The target is a bacterial putative integron gene cassette protein.

Target sequence: MMTTARDVAEWMAAQFATTTYIYQETIVYKIKNEFGADFVYSNASGNLAIGKDVLKEFRKLTEGVVIWERSEKAWRKLRPNETYKGRQAD

Starting nanobody, numbered sequentially along the chain: EVQLVESGGGLVQPGGSLTLSCAASGFTIRNLAMAWYRQAPGKKRELVAFIFSSGSATYMDSVKGRFTISRDNAKNSVYLQMNSLRAEDTAVYYCAAFDRRRVSASWGQGTLVTVSS

Here is the predicted structure of the unmutated complex.
Amino acid sequence: MMTTARDVAEWMAAQFATTTYIYQETIVYKIKNEFGADFVYSNASGNLAIGKDVLKEFRKLTEGVVIWERSEKAWRKLRPNETYKGRQAD
Amino acid sequence: EVQLVESGGGLVQPGGSLTLSCAASGFTIRNLAMAWYRQAPGKKRELVAFIFSSGSATYMDSVKGRFTISRDNAKNSVYLQMNSLRAEDTAVYYCAAFDRRRVSASWGQGTLVTVSS
Repeated sequence: MMTTARDVAEWMAAQFATTTYIYQETIVYKIKNEFGADFVYSNASGNLAIGKDVLKEFRKLTEGVVIWERSEKAWRKLRPNETYKGRQAD
Repeated sequence: EVQLVESGGGLVQPGGSLTLSCAASGFTIRNLAMAWYRQAPGKKRELVAFIFSSGSATYMDSVKGRFTISRDNAKNSVYLQMNSLRAEDTAVYYCAAFDRRRVSASWGQGTLVTVSS
């Protein structure tokens, strides 16, 4: 059975079991190494990016609980005293 | 009360085999991703094997071909078959279940595997 974008997203979200942040620049290479080139692409700037289908599934899995923190270029979970105000940190 | 209980650890010689079991109670594993992690003394806990909700699996490089993760949804259990064991496999092994509502892991208490001559 072939690995799906949903599978990769499940694996990606599971990284929160042992880390506070999932850094885009780190996790994209882990995705390529673990699952192959079909789940990554070179963006317009020539940088390796997570596949759009993977990100779509990741956002579904993490809706309301995980946010993108722009200053860190990373995803993290909401803190216990934090209210969800959208996908990006204020 | 949500619980994961690992069993099957022990002392084994290099080249030997062990089967670890993880029984879940208080929740159903059927639609969850599950995993085995391990932690050796003085090291960070590391992912060993990951089984998707679909039943497909992935492994850390050093255990590929030697370890097999499997699930039995009817018994609400996950297993790790460990073959060709090496000294570097010595660790406490933890079962993990991934709670979708909170994007968090539930952990068992761990089971010790010692590989020594």

Every structure and binding outcome here is a prediction from modeling, not a measurement.

The first design, p.Arg101Trp in the binder's CDR3 loop, is predicted to weaken binding. Arginine and tryptophan both only graze target Val65, while binder Thr58 loses its contact with target Phe35. The contacts offer no clear explanation, and the starting nanobody remains the parent sequence.

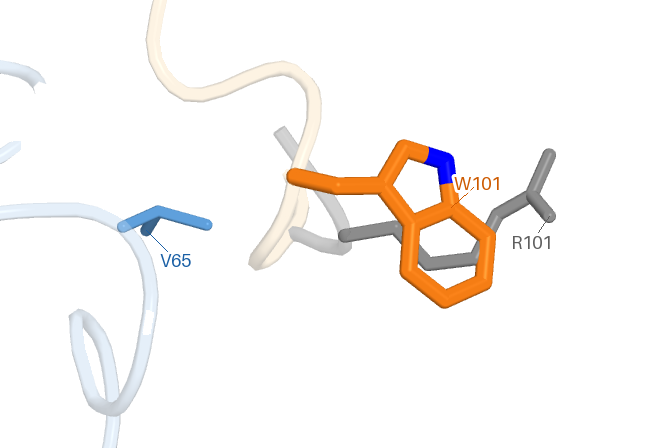
The p.Arg101Trp site, with the old side chain in gray, the new one in orange and target Val65 in blue. Here and below, any dashes link polar atoms that lie close in one sampled model; some don't hold up in repeat predictions, and the text doesn't count them.

With p.Ala33Phe + p.Phe52Thr + p.Ser56Asn, predicted affinity increases. In CDR1, Ala33 hardly reaches the target, whereas Phe33 lies against its Glu10, Ala13, Ala14 and Leu61. In CDR2, Thr52 gives up the old ring's contacts with target Trp11 and Phe35 but hydrogen-bonds to Asp7, and binder Asn56 adds a hydrogen bond to target Thr3. Better filling and polar pairing may both contribute. This design becomes the parent sequence.

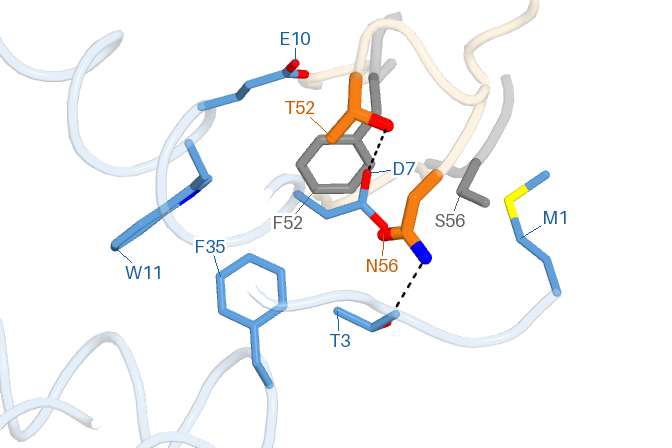
Mutations p.Phe52Thr + p.Ser56Asn beside target Met1, Thr3, Asp7, Glu10, Trp11 and Phe35.

The design p.Phe33Asp + p.Ser53Pro + p.Thr58Val is strongly disfavored by the calculation. No reliable binding arrangement emerges, so reasons must be inferred from the parent sequence. Aspartate would put a negative charge near target Glu10, and proline lacks the hydroxyl and backbone NH available to Ser53 for hydrogen bonding to that glutamate. Valine removes a hydroxyl beside target Glu34 and Phe35.

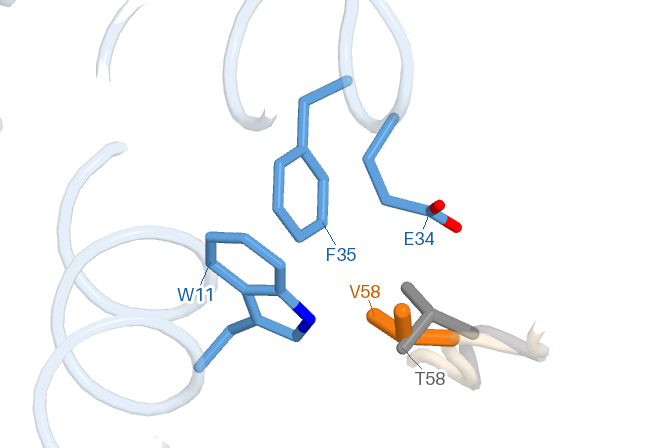
Mutation p.Thr58Val laid onto the pose of the parent sequence, near target Trp11, Glu34 and Phe35.

Combining p.Phe33Asp + p.Asn56Pro + p.Arg100Asp is predicted to weaken binding greatly. The binder cannot be placed with confidence. Replacing Arg100 might relieve repulsion from target Arg6, but losing the Phe33 ring and the bond from Asn56 to target Thr3 could outweigh that.

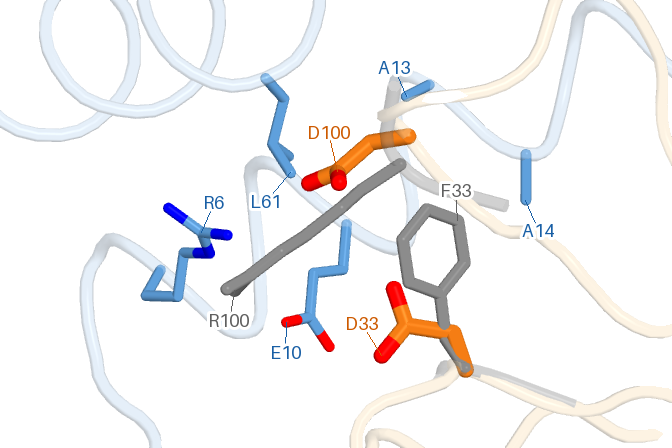
Mutations p.Phe33Asp + p.Arg100Asp with target Arg6, Glu10, Ala13, Ala14 and Leu61.

For p.Phe33Lys + p.Asn56Leu + p.Thr58Arg, predicted affinity decreases sharply, and the geometry is again uncertain. Positive side chains might seem suited to target Glu10 and Glu34, but lysine lacks a broad nonpolar face, and leucine cannot reproduce the hydrogen bond to target Thr3.

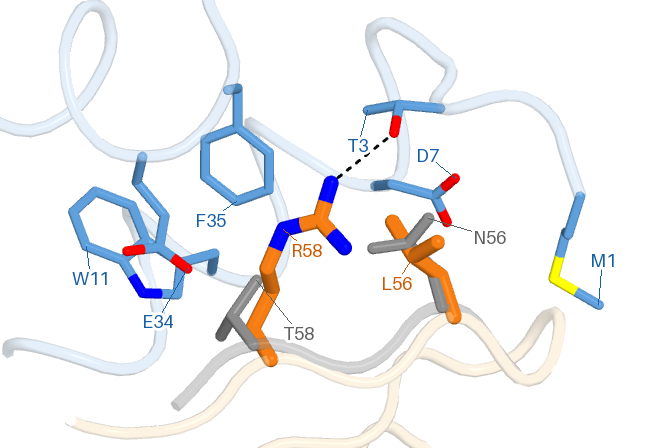
Mutations p.Asn56Leu + p.Thr58Arg with target Met1, Thr3, Asp7, Trp11, Glu34 and Phe35.

Next, p.Ser53Asp + p.Ser54Asp + p.Val103Ile is computed to be highly unfavorable, with no dependable model of the complex. The two serines hydrogen-bond to target Glu10 and Asp7 in the parent sequence, so aspartates probably turn attraction into repulsion. The effect of enlarging Val103, beside target Phe16, cannot be separated out.

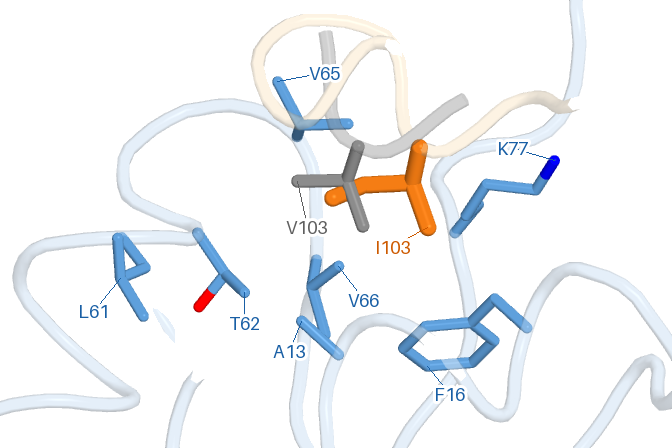
Mutation p.Val103Ile among target residues including Phe16, Thr62, Val65 and Lys77.

A binder carrying p.Ser53Thr + p.Thr58Asn + p.Arg100Leu is predicted to bind more tightly. Thr53 keeps the hydrogen bonds to target Glu10 and adds close packing against it. Leu100 removes the positive charge near target Arg6 and rests against target Glu10 and Leu61. These changes plausibly outweigh the reduced contact of Asn58 with target Glu34 and Phe35. All three mutations enter the parent sequence.

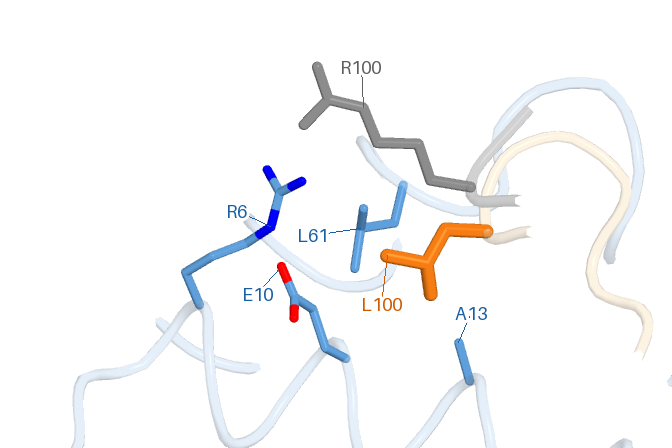
Mutation p.Arg100Leu near target Arg6, Glu10, Ala13 and Leu61.

The single CDR1 mutation p.Leu32Tyr is favored by the calculation. Neither side chain makes lasting contact with the target. Binder Asn56 exchanges hydrogen bonds to target Met2 and Asp7 for one to Thr3, so the effect may be indirect, but the contacts do not settle it. Tyr32 is carried forward.

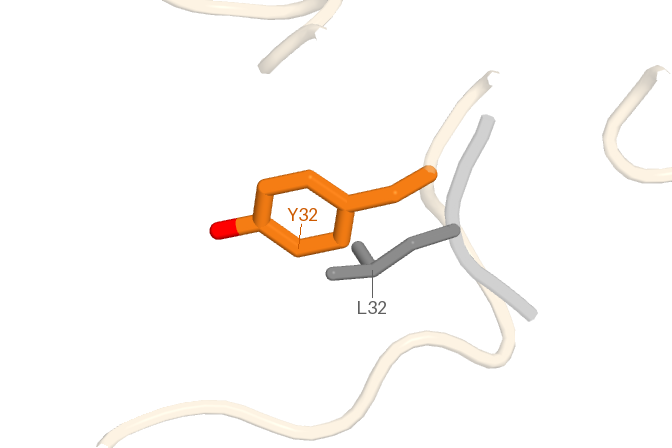
The p.Leu32Tyr site, with no target residue close enough to draw.

Introducing p.Phe33Ile + p.Phe98Val + p.Ala105Asp is predicted to weaken binding substantially. The binder shifts, and Ile33 keeps target Glu10 but loses Trp11 and Ala14. In CDR3, Phe98 spans target Ala13, Ala14, Phe16 and Ala17, of which valine reaches only Ala14. Asp105 loses alanine's contact with target Ala17. Together, the mutations seem to uncover the nonpolar face of a target helix.

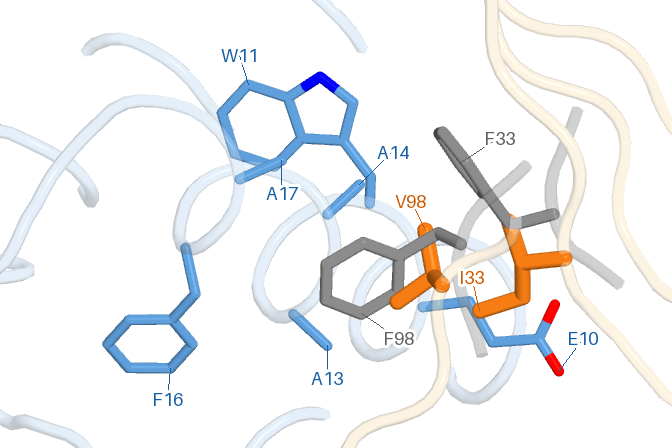
Mutations p.Phe33Ile + p.Phe98Val along target Glu10, Trp11, Ala13, Ala14, Phe16 and Ala17.

On its own, p.Val103Tyr is strongly disfavored by the calculation. Valine nestles among target Phe16, Thr62, Val65, Val66 and Lys77, with a backbone hydrogen bond to Lys77. Tyrosine gains target Ala13 but loses Thr62, Val66 and that bond, suggesting that the ring is too large to sit as valine does.

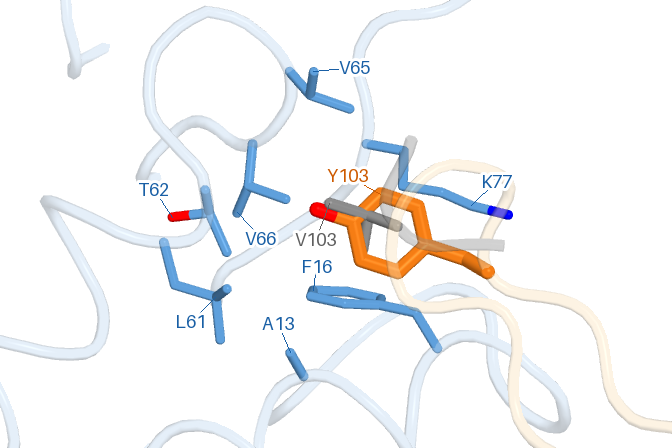
Mutation p.Val103Tyr among target Ala13, Phe16, Leu61, Thr62, Val65, Val66 and Lys77.

With p.Phe33Arg, predicted affinity decreases steeply. Arginine retains target Ala14, loses Glu10 and Trp11, and forms no salt bridge with the glutamate. This design isolates position 33 and suggests that aromatic packing matters more there than complementary charge.

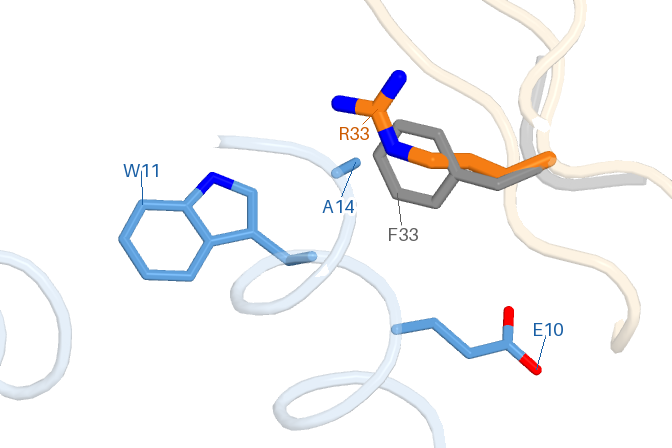
Mutation p.Phe33Arg beside target Glu10, Trp11 and Ala14.

The design p.Phe50Ile + p.Ser54Arg + p.Phe98Tyr is predicted to bind far more weakly. Arg54 replaces serine's hydrogen bond to target Asp7 with a salt bridge and also bonds to the backbone of target Met2. However, Ile50 loses target Phe35, and Tyr98 loses target Ala13 and Phe16. The new polar contacts apparently cannot repay the lost nonpolar ones.

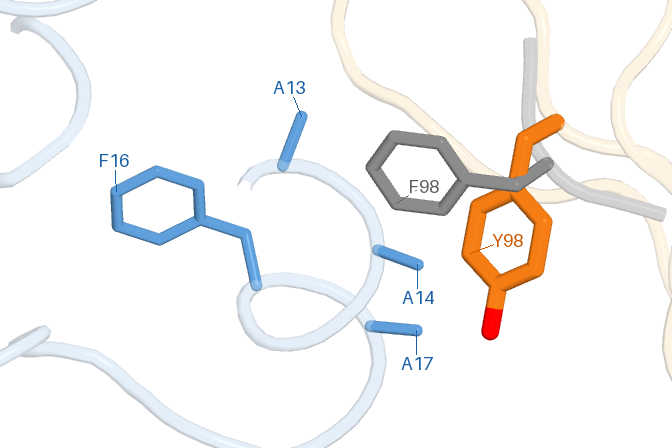
Mutation p.Phe98Tyr against target Ala13, Ala14, Phe16 and Ala17.

Together, p.Thr52Tyr + p.Gly55Val + p.Phe98Val are computed to be very unfavorable. Tyr52 touches target Asp7 and Glu10 but lacks threonine's hydrogen bond to Asp7, and Val55 loses glycine's faint contact with target Met1. Val98 again reaches only target Ala14, a likely part of the cost.

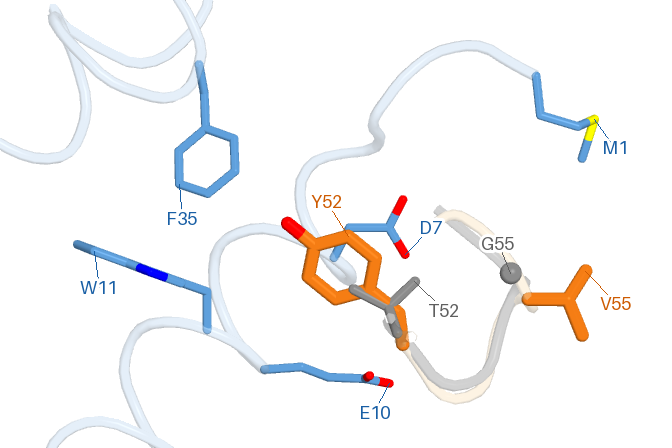
Mutations p.Thr52Tyr + p.Gly55Val with target Met1, Asp7, Glu10, Trp11 and Phe35.

For p.Gly55Trp + p.Phe98Val + p.Leu100Ile, predicted affinity decreases greatly. Trp55, like glycine, only brushes target Met1, while Ile100 keeps target Glu10 and adds Ala13 and Leu61. The evident loss is the shorter reach of Val98, although no design changes that position alone.

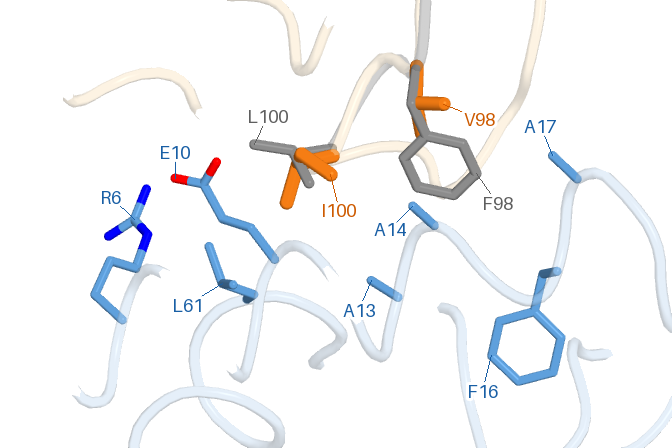
Mutations p.Phe98Val + p.Leu100Ile near target residues including Glu10, Ala13, Ala14, Phe16 and Leu61.

The combination p.Gly55Glu + p.Leu100Ser + p.Arg102Lys is disfavored by the calculation. Glu55 finds no stable partner, Ser100 touches target Leu61 in place of Glu10, and Lys102 stays as peripheral as arginine, near target Val65. Losing leucine's nonpolar bulk may matter, as may adding an acid to a loop that faces acidic residues.

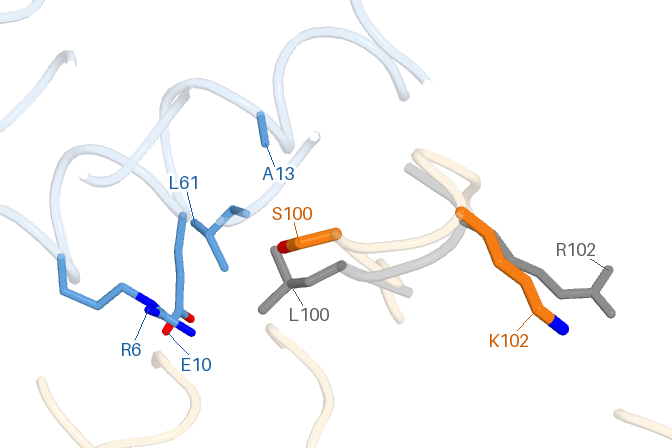
Mutations p.Leu100Ser + p.Arg102Lys with target Arg6, Glu10, Ala13 and Leu61.

With p.Asn58Gly, predicted affinity is essentially unchanged. Asparagine only skims target Glu34 and Phe35, and glycine still skims Glu34, so the side chain probably contributes little. The parent sequence keeps Asn58.

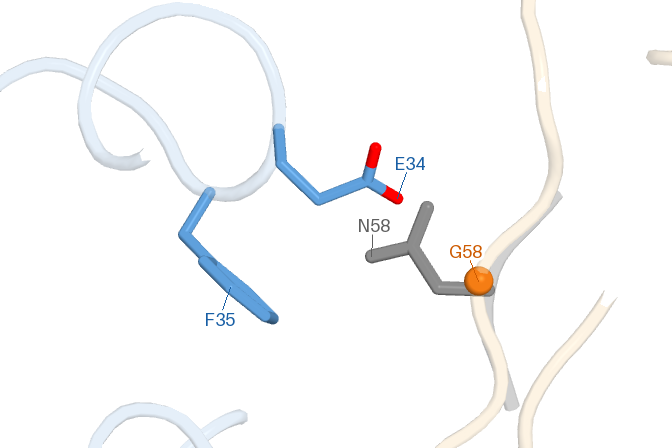
Mutation p.Asn58Gly beside target Glu34 and Phe35.

The best design overall carries p.Leu32Tyr + p.Ala33Phe + p.Phe52Thr + p.Ser53Thr + p.Ser56Asn + p.Thr58Asn + p.Arg100Leu. It is predicted to bind far more tightly than the starting nanobody, and its interface is modeled with confidence.

Final sequence: EVQLVESGGGLVQPGGSLTLSCAASGFTIRNYFMAWYRQAPGKKRELVAFITTSGNANYMDSVKGRFTISRDNAKNSVYLQMNSLRAEDTAVYYCAAFDLRRVSASWGQGTLVTVSS

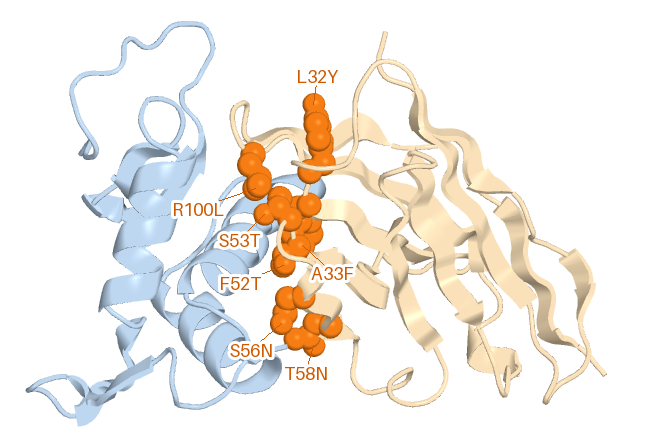
The whole final complex, with the target pale blue, the binder pale orange and side chains that differ from the start as orange spheres.

Against this target, the predictions favor nonpolar cover over the helix running from Glu10 to Thr18. The binder supplies it with phenylalanines at 33, 50 and 98, supported by Leu100, a small Ala105 and framework Tyr37 and Trp107. A compact valine at 103 suits the site between target Phe16 and Lys77. In CDR2, the predictions favor small, neutral hydrogen-bonding residues: Thr52 and Ser54 for target Asp7, Thr53 for target Glu10, and Asn56 for target Thr3. Tyrosine is preferred to leucine at binder position 32 without steady contact, while position 58 tolerates glycine.

The calculations argue most directly against arginine at binder position 33 and tyrosine at 103. Combined mutations also suggest avoiding other charged residues at 33, acids at 53, 54 and 105, and valine or tyrosine in place of Phe98.